The target is major sperm protein isoform alpha from Ascaris suum: AQSVPPGDINTQPSQKIVFNAPYDDKHTYHIKITNAGGRRIGWAIKTTNMRRLSVDPPCGVLDPKEKVLMAVSCDTFNAATEDLNNDRITIEWTNTPDGAAKQFRREWFQGDGMVRRKNLPIEYNL

The starting binder is a 123-residue nanobody: QVQLVESGGGLAKPGGSLRLSCVATGTINRILMMGWYRQAPGKDRELVAEISSRGDTNYADSVKGRFTISRDDAKNAVYLQMSDLKSEDTAVYYCNIFFYERRSGLYELVDYWGQGTRVTVSS

In silico complex, binder last:
């Protein structure tokens, strides 16, 4: 069966997510995810740290040119004692099957279609 | 493993009310999203309502003002209070949940679905 690669996404910010000290209060920023390709995609977020990092929504479906604002939050933590390196979120996306309803299904990522990924490292300014 | 048990479906008259319940059991991390979808004969499955871990809700336009979603995190349960029911609400209603499972040092989002509960609205 033919497997058409998913098109691009754009994110704003495009390179990394930056949180700024002090970390004695919850920080929330938004990432705009845009489907820059020509086909409907399903997308989901992987994370390295679910204890202090959270995302909302964690997944969805985007038609071509459609956008979503995803909140990325960092809970309070002690920057002097916790590991600040190697945190990231990963956006994964794939084409939805022809005829599928517009609702996210994780099984799309386990089929024979190609899955693309984009990493957004987390930078914690001190 | 994880199982979702739905209840509360059945027959209702137009203008009536039903309350759907769904309880997730098994080894489950904190649930991020919970929701209800429905599928009428000959139609695609559509979102009815969803609720985030922070309590933010999203409703299909066709049910706004008539249906209310809620969740009970202590019980890993999600509810759909349906009021002012219409014949157009006739469908099989499915609950779903999303939570992260740890896989090789990363957390990957997974979803589970119930088997569905039938709601029929007729005079």
């Amino acid at each position: 069966a033919q497997s058409v690669p998913p098109g691009d996404i754009n994110t704003q910010p495009s390179q990394k997510i930056v949180f700024n000290a002090p970390y004695d209060d919850k920080h929330t920023y938004h990432i705009k995810i845009t489907n820059a390709g020509g086909r409907r995609i399903g997308w989901a977020i992987k994370t390295t740290n679910m204890r202090r990092l959270s995302v909302d929504p964690p997944c969805g479906v985007l038609d071509p040119k459609e956008k979503v604002l995803m909140a990325v939050s960092c809970d309070t933590f002690n920057a002097a004692t916790e590991d600040l390196n190697n945190d990231r979120i990963t956006i994964e996306w794939t084409n939805t099957p022809d005829g599928a309803a517009k609702q996210f299904r994780r099984e799309w990522f386990q089929g024979d279609g190609m899955v693309r990924r984009k990493n957004l490292p987390i930078e914690y300014n001190l | 493993q994880v199982q979702l048990v739905e209840s509360g479906g059945g027959l209702a008259k137009p203008g009536g009310s039903l309350r759907l319940s769904c309880v997730a059991t098994g080894t489950i991390n904190r649930i991020l999203m919970m929701g209800w979808y429905r599928q009428a004969p000959g139609k695609d499955r559509e979102l009815v309502a969803e609720i985030s871990s922070r309590g933010d809700t999203n409703y299909a336009d066709s049910v706004k003002g008539r249906f209310t979603i809620s969740r009970d995190d202590a019980k890993n349960a999600v509810y759909l209070q349906m009021s002012d029911l219409k014949s157009e609400d006739t469908a099989v209603y499915y609950c779903n949940i999303f939570f992260y499972e740890r896989r090789s040092g990363l957390y990957e989002l997974v979803d589970y679905w119930g088997q569905g509960t039938r709601v029929t609205v007729s005079s």

The site spans the target's strands and loops around Ile45 to Met50 and Asp56 to Cys59, together with Gln103 to Arg106. It mixes nonpolar surface with charged side chains, and the nanobody meets it mainly through CDR3. Numbering is sequential along each chain, not by an antibody scheme. All structures and binding effects here are inferred by computation rather than observed.

## Trial 1: Tyr107Gly

Our model estimates that Tyr107Gly diminishes binding. This CDR3 tyrosine pairs its backbone with target Thr47 and lies against Thr47, Thr48 and Met50. The variant cannot be placed reliably, perhaps because glycine removes that packing and loosens the backbone.

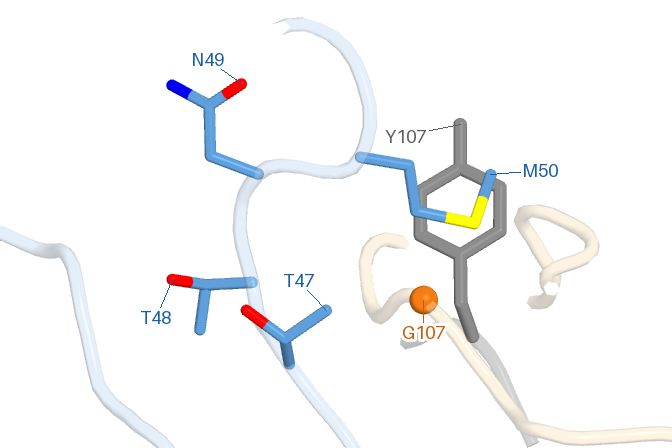
Tyr107Gly, with the old side chain gray, the new residue orange, and target Thr47, Thr48, Asn49 and Met50 blue. Here and below, any dashes link polar atoms that lie close in one sampled model; the text counts only contacts that most of the models share.

## Trial 2: Phe98Ile

Note that Phe98Ile improves predicted affinity, so it becomes the reference. In CDR3, phenylalanine rests on target Cys59 and Phe104, whereas isoleucine only grazes Cys59. Binder Asp111 trades packing against target Arg106 for a salt bridge to Arg105, so the smaller residue may let the loop resettle.

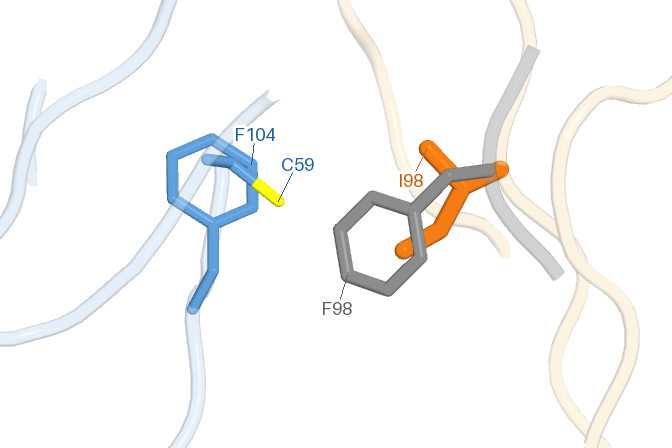
Phe98Ile beside target Cys59 and Phe104.

## Trial 3: Tyr100Ile, Tyr107Arg, Leu109Arg

The model flags Tyr100Ile, Tyr107Arg and Leu109Arg together as probably far looser than the reference. The original CDR3 residues cover target Ile45, Thr47, Met50, Pro58 and Cys59. No dependable pose remains; arginines plausibly suit this largely nonpolar surface poorly, though no mutation is isolated.

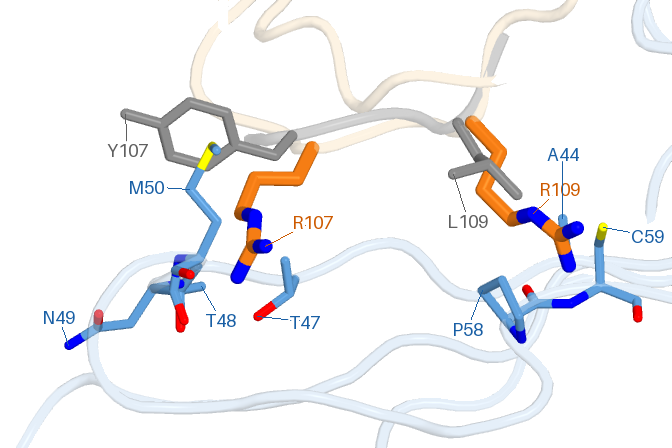
Tyr107Arg and Leu109Arg overlaid on the earlier pose, near target Thr47, Met50, Pro58 and Cys59.

## Trial 4: Arg54Gly

The Arg54Gly variant's predicted affinity sinks far below the reference. This CDR2 arginine has no steady target partner here, and the variant has no reliable pose, so the contacts leave the loss unexplained.

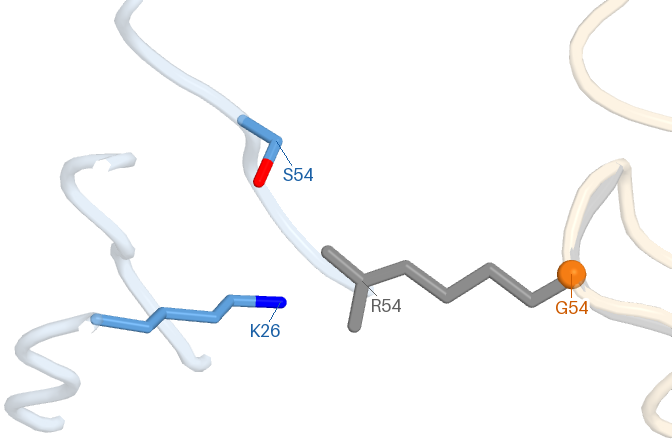
Arg54Gly overlaid on the earlier pose, near target Lys26 and Ser54.

## Trial 5: Val110Asp

Against the reference, Val110Asp ranks far lower for computed binding. The CDR3 valine only brushes target Arg106, and the variant cannot be confidently placed. Valine may matter more for loop shape than for direct contact.

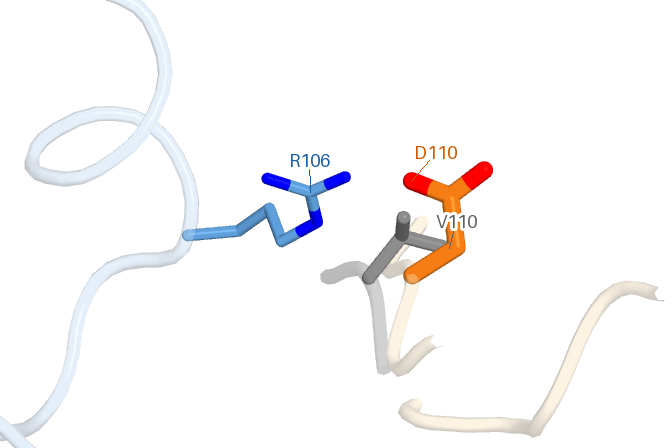
Val110Asp beside target Arg106.

## Trial 6: Glu108Asp

For Glu108Asp, the affinity prediction is a steep decline. The CDR3 glutamate forms salt bridges with target Lys46 and Arg106, despite nearby Glu92. Aspartate keeps the charge but yields no trustworthy pose, suggesting that reach matters.

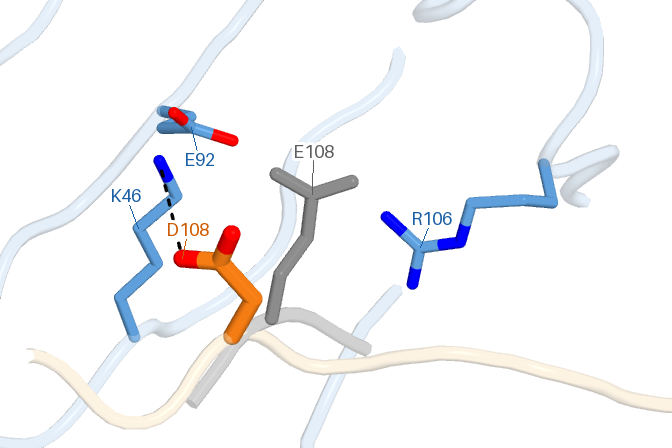
Glu108Asp among target Lys46, Glu92 and Arg106.

## Trial 7: Leu32Tyr

Our model estimates that Leu32Tyr weakens binding. In CDR1, tyrosine keeps leucine's contact with target Pro58 and adds Cys59. Other contacts shift: binder Tyr100 leaves target Thr47 for Met50 and Pro58, and binder Tyr37 loses its packing against target Gln103. The larger ring may displace the interface.

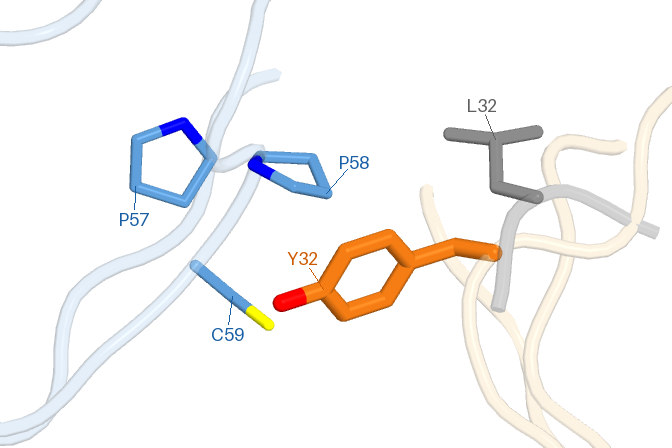
Leu32Tyr beside target Pro57, Pro58 and Cys59.

## Trial 8: Leu106Glu

Leu106Glu, we note, improves predicted affinity and joins Phe98Ile in the reference. The CDR3 leucine leans on target Thr48; glutamate instead forms salt bridges with Lys46 and Arg88, while binder Glu108 relinquishes target Lys46. An acid seems better matched to this basic patch.

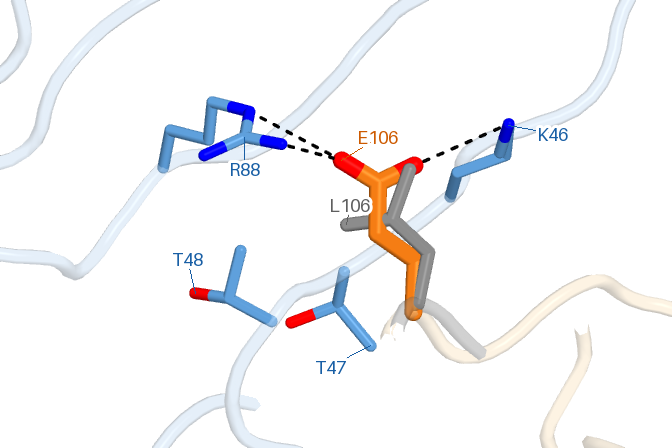
Leu106Glu with target Lys46, Thr47, Thr48 and Arg88.

## Trial 9: Ser52Thr

Ser52Thr is flagged as probably indistinguishable from the reference in modelled binding. Neither residue holds a steady target contact from this CDR2 position, and serine stays.

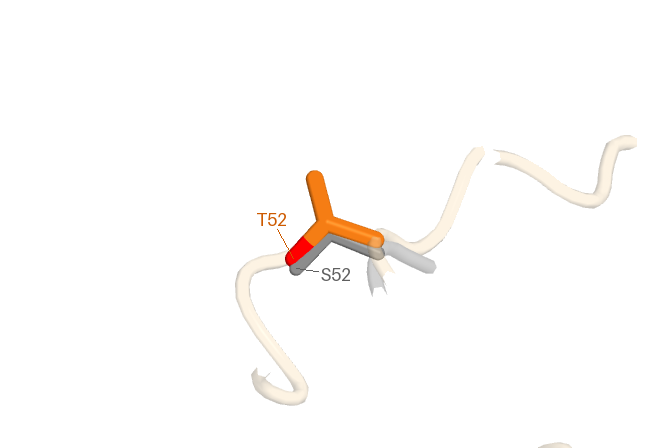
Ser52Thr, with no target residue close enough to draw.

## Trial 10: Val110Ala

The Val110Ala variant's expected affinity falls far below the reference. The light touch on target Arg106 disappears, and binder Asp111 loses its bonds to target Arg105 and the Arg106 backbone. Together with Val110Asp, this suggests that the branched valine positions its neighbours.

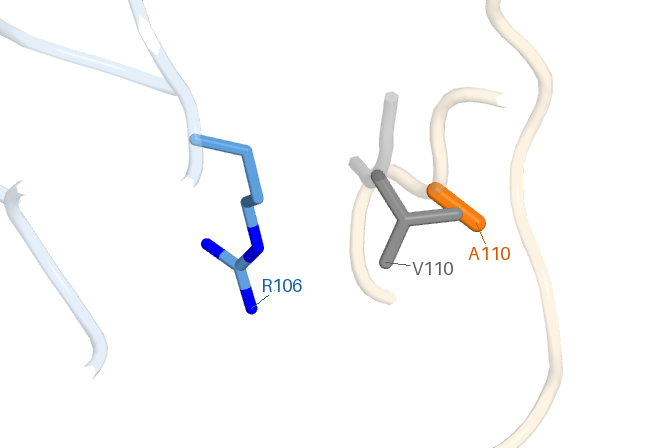
Val110Ala beside target Arg106.

## Trial 11: Asn29Ile, Tyr107Thr, Asp111Glu

Compared with the reference, Asn29Ile with Tyr107Thr and Asp111Glu ranks far lower for predicted binding. Binder Asn29 and Tyr107 both touch target Met50, while binder Asp111 engages target Arg105 and Arg106. No convincing pose emerges. Losing the tyrosine may contribute, as in trial 1.

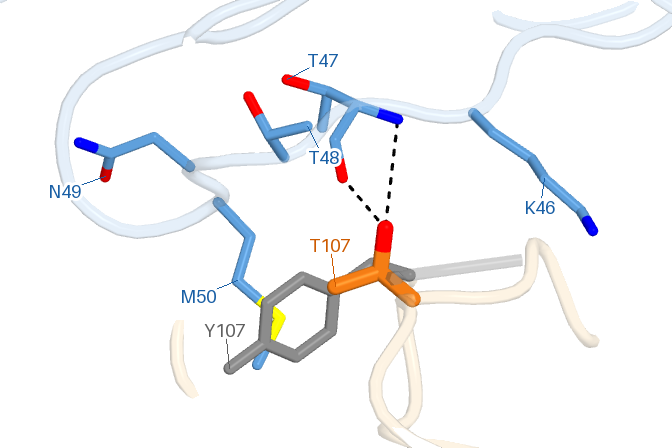
Tyr107Thr beside target Lys46 through Met50.

## Trial 12: Asn29Leu

The affinity forecast for Asn29Leu is a decline. Both CDR1 residues sit against target Met50, so the contacts do not explain the difference.

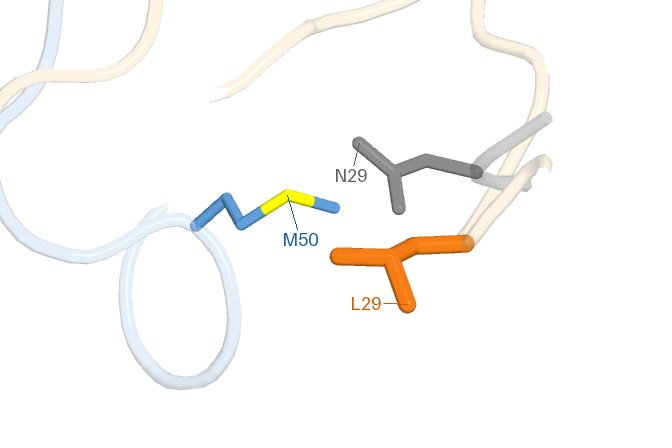
Asn29Leu beside target Met50.

## Trial 13: Asp111Lys

Our model estimates that Asp111Lys sharply diminishes binding. The CDR3 aspartate pairs with target Arg105 and hydrogen-bonds to the Arg106 backbone. Lysine leaves the pose uncertain, plausibly because those arginines repel its positive charge.

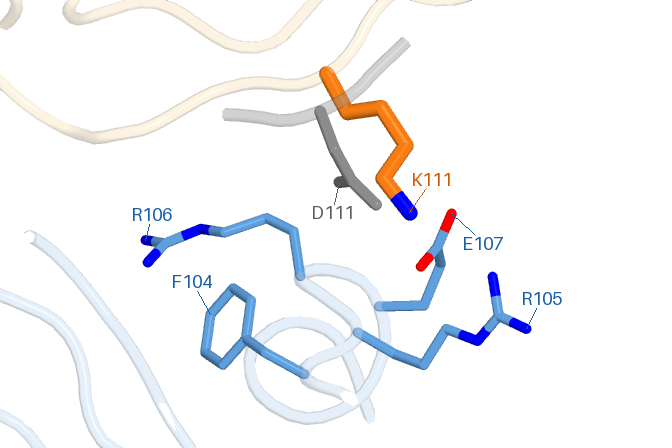
Asp111Lys with target Phe104, Arg105, Arg106 and Glu107.

## Trial 14: Asp56Arg, Tyr100Trp, Asp111Ser

Note that Asp56Arg, Tyr100Trp and Asp111Ser together greatly improve predicted affinity, and all enter the reference. In CDR2, an aspartate without steady contacts becomes an arginine that forms a salt bridge with target Asp56. Tryptophan keeps tyrosine's hydrogen bond to the target Ile45 backbone and extends its packing from Thr47 and Met50 to Ile45, Leu53, Ser54 and Val55.

Serine gives up the bonds to target Arg105 and Arg106, while binder Arg30 gains hydrogen bonds to the target backbone at Met50 and Leu53. Broader packing and complementary charge could outweigh what serine loses, but the contributions cannot be separated.

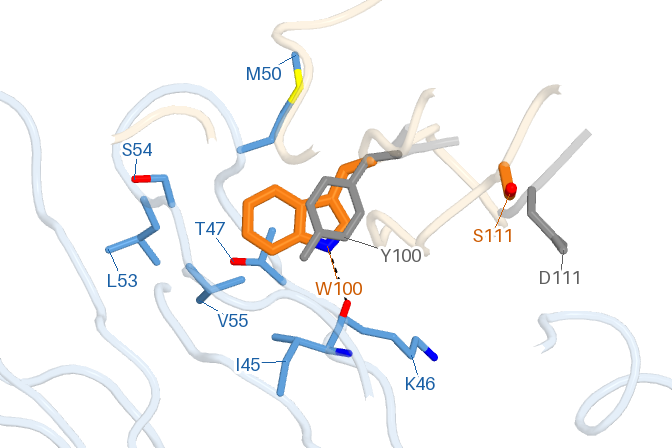
Tyr100Trp and Asp111Ser, with target Ile45, Thr47, Met50 and Leu53 through Val55.

## Trial 15: Arg56Asn, Trp100Gln, Tyr107His

The model flags Arg56Asn, Trp100Gln and Tyr107His together as probably much looser than the reference. They replace a charged partner of target Asp56 and both aromatics covering Thr47 and Met50. The variant finds no reliable placement, perhaps because smaller polar residues cannot cover that surface.

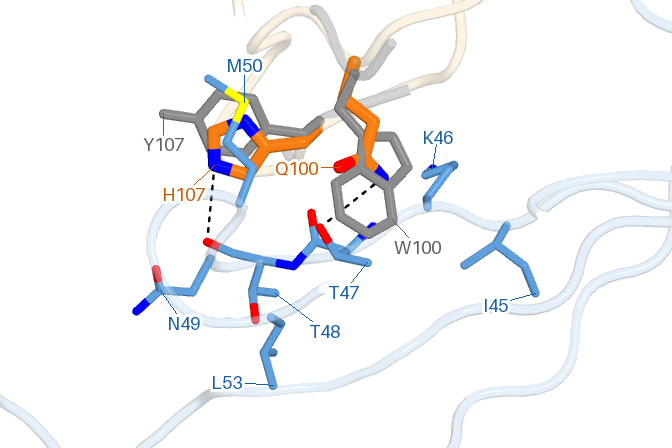
Trp100Gln and Tyr107His near target Ile45, Thr47, Met50 and Leu53.

## Trial 16: Met33Ile, Arg54Gly, Arg56Thr

With Met33Ile, Arg54Gly and Arg56Thr, computed affinity drops far below the reference. Both arginines now form salt bridges with target Asp56 in the reference; glycine scarcely reaches it, and threonine offers a hydrogen bond. In CDR1, isoleucine keeps target Pro58 but loses Pro57. Lost charge pairing is a likely contributor.

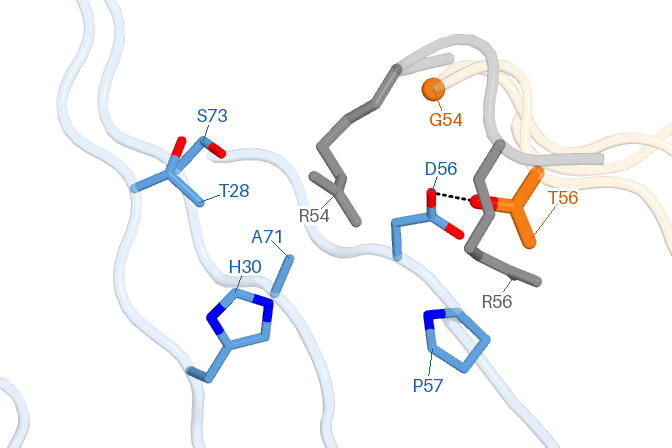
Arg54Gly and Arg56Thr near target Asp56, Pro57 and Ala71.

## Trial 17: Arg54Pro

Set against the reference, Arg54Pro ranks lower for predicted binding. Proline still touches target Asp56 but loses the salt bridge and the Ala71 contact. Binder Ser52 and Arg56 also lose packing against that aspartate, suggesting a cost in both charge and loop shape.

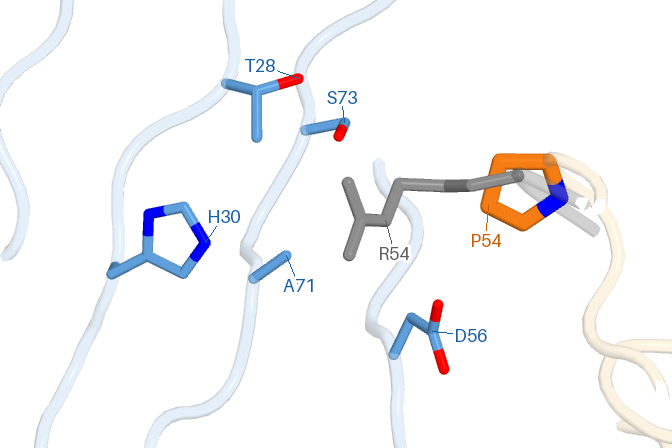
Arg54Pro near target Asp56, Ala71 and Ser73.

## Trial 18: Asn29Phe, Arg56Thr, Ile98Phe

For Asn29Phe, Arg56Thr and Ile98Phe, predicted affinity shows no clear departure from the reference, which stays. Phe29 keeps target Met50 and adds Arg51, Phe98 regains packing against target Cys59 and Phe104, and threonine loses the salt bridge to target Asp56. Gains and losses may cancel.

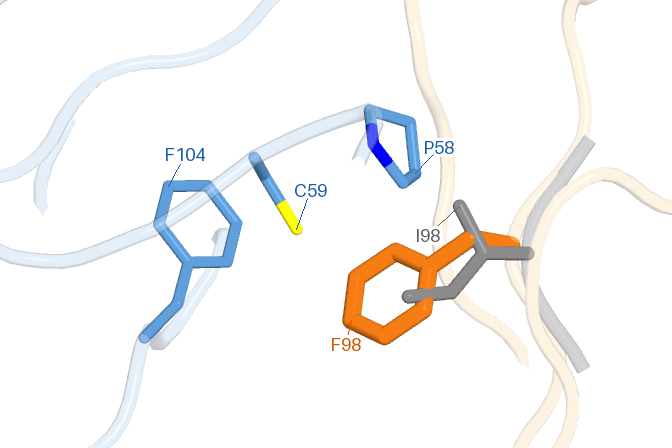
Ile98Phe beside target Pro58, Cys59 and Phe104.

## What the target wants

The best design comes from trial 14 and is predicted to bind far better than the start. It carries Asp56Arg, Phe98Ile, Tyr100Trp, Leu106Glu and Asp111Ser: QVQLVESGGGLAKPGGSLRLSCVATGTINRILMMGWYRQAPGKDRELVAEISSRGRTNYADSVKGRFTISRDDAKNAVYLQMSDLKSEDTAVYYCNIIFWERRSGEYELVSYWGQGTRVTVSS

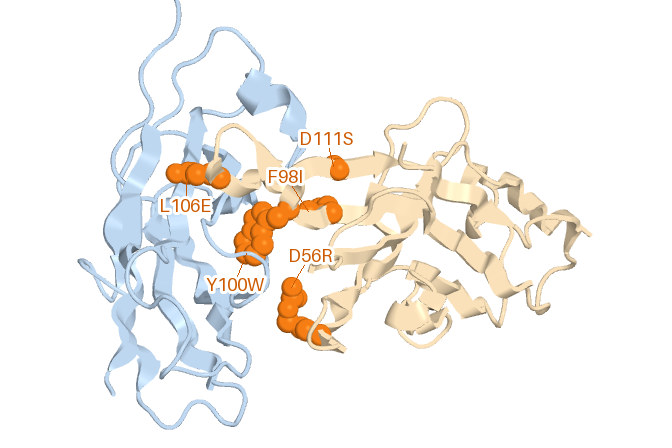
The final complex, with the target pale blue, the binder pale orange, and side chains that differ from the start as orange spheres.

The predictions favor large aromatics in CDR3: Trp100 across the target surface formed by Ile45, Thr47, Met50 and Leu53 to Val55, and binder Tyr107 against target Thr47, Thr48 and Met50. Binder Leu32, Met33 and Leu109 supply nonpolar cover for target Pro58. At binder position 98, isoleucine beats phenylalanine when changed alone.

Around this core, they favor complementary charge. Binder glutamates at 106 and 108 meet target Lys46, Arg88 and Arg106, while binder arginines at 54 and 56 meet target Asp56, with stronger evidence for Arg54.

On the binder, the predictions argue against removing Tyr107 or Arg54, shortening Glu108, putting tyrosine at 32 or leucine at 29, and placing lysine at 111. They also favor keeping Val110, since both replacements fare badly even though it hardly meets the target.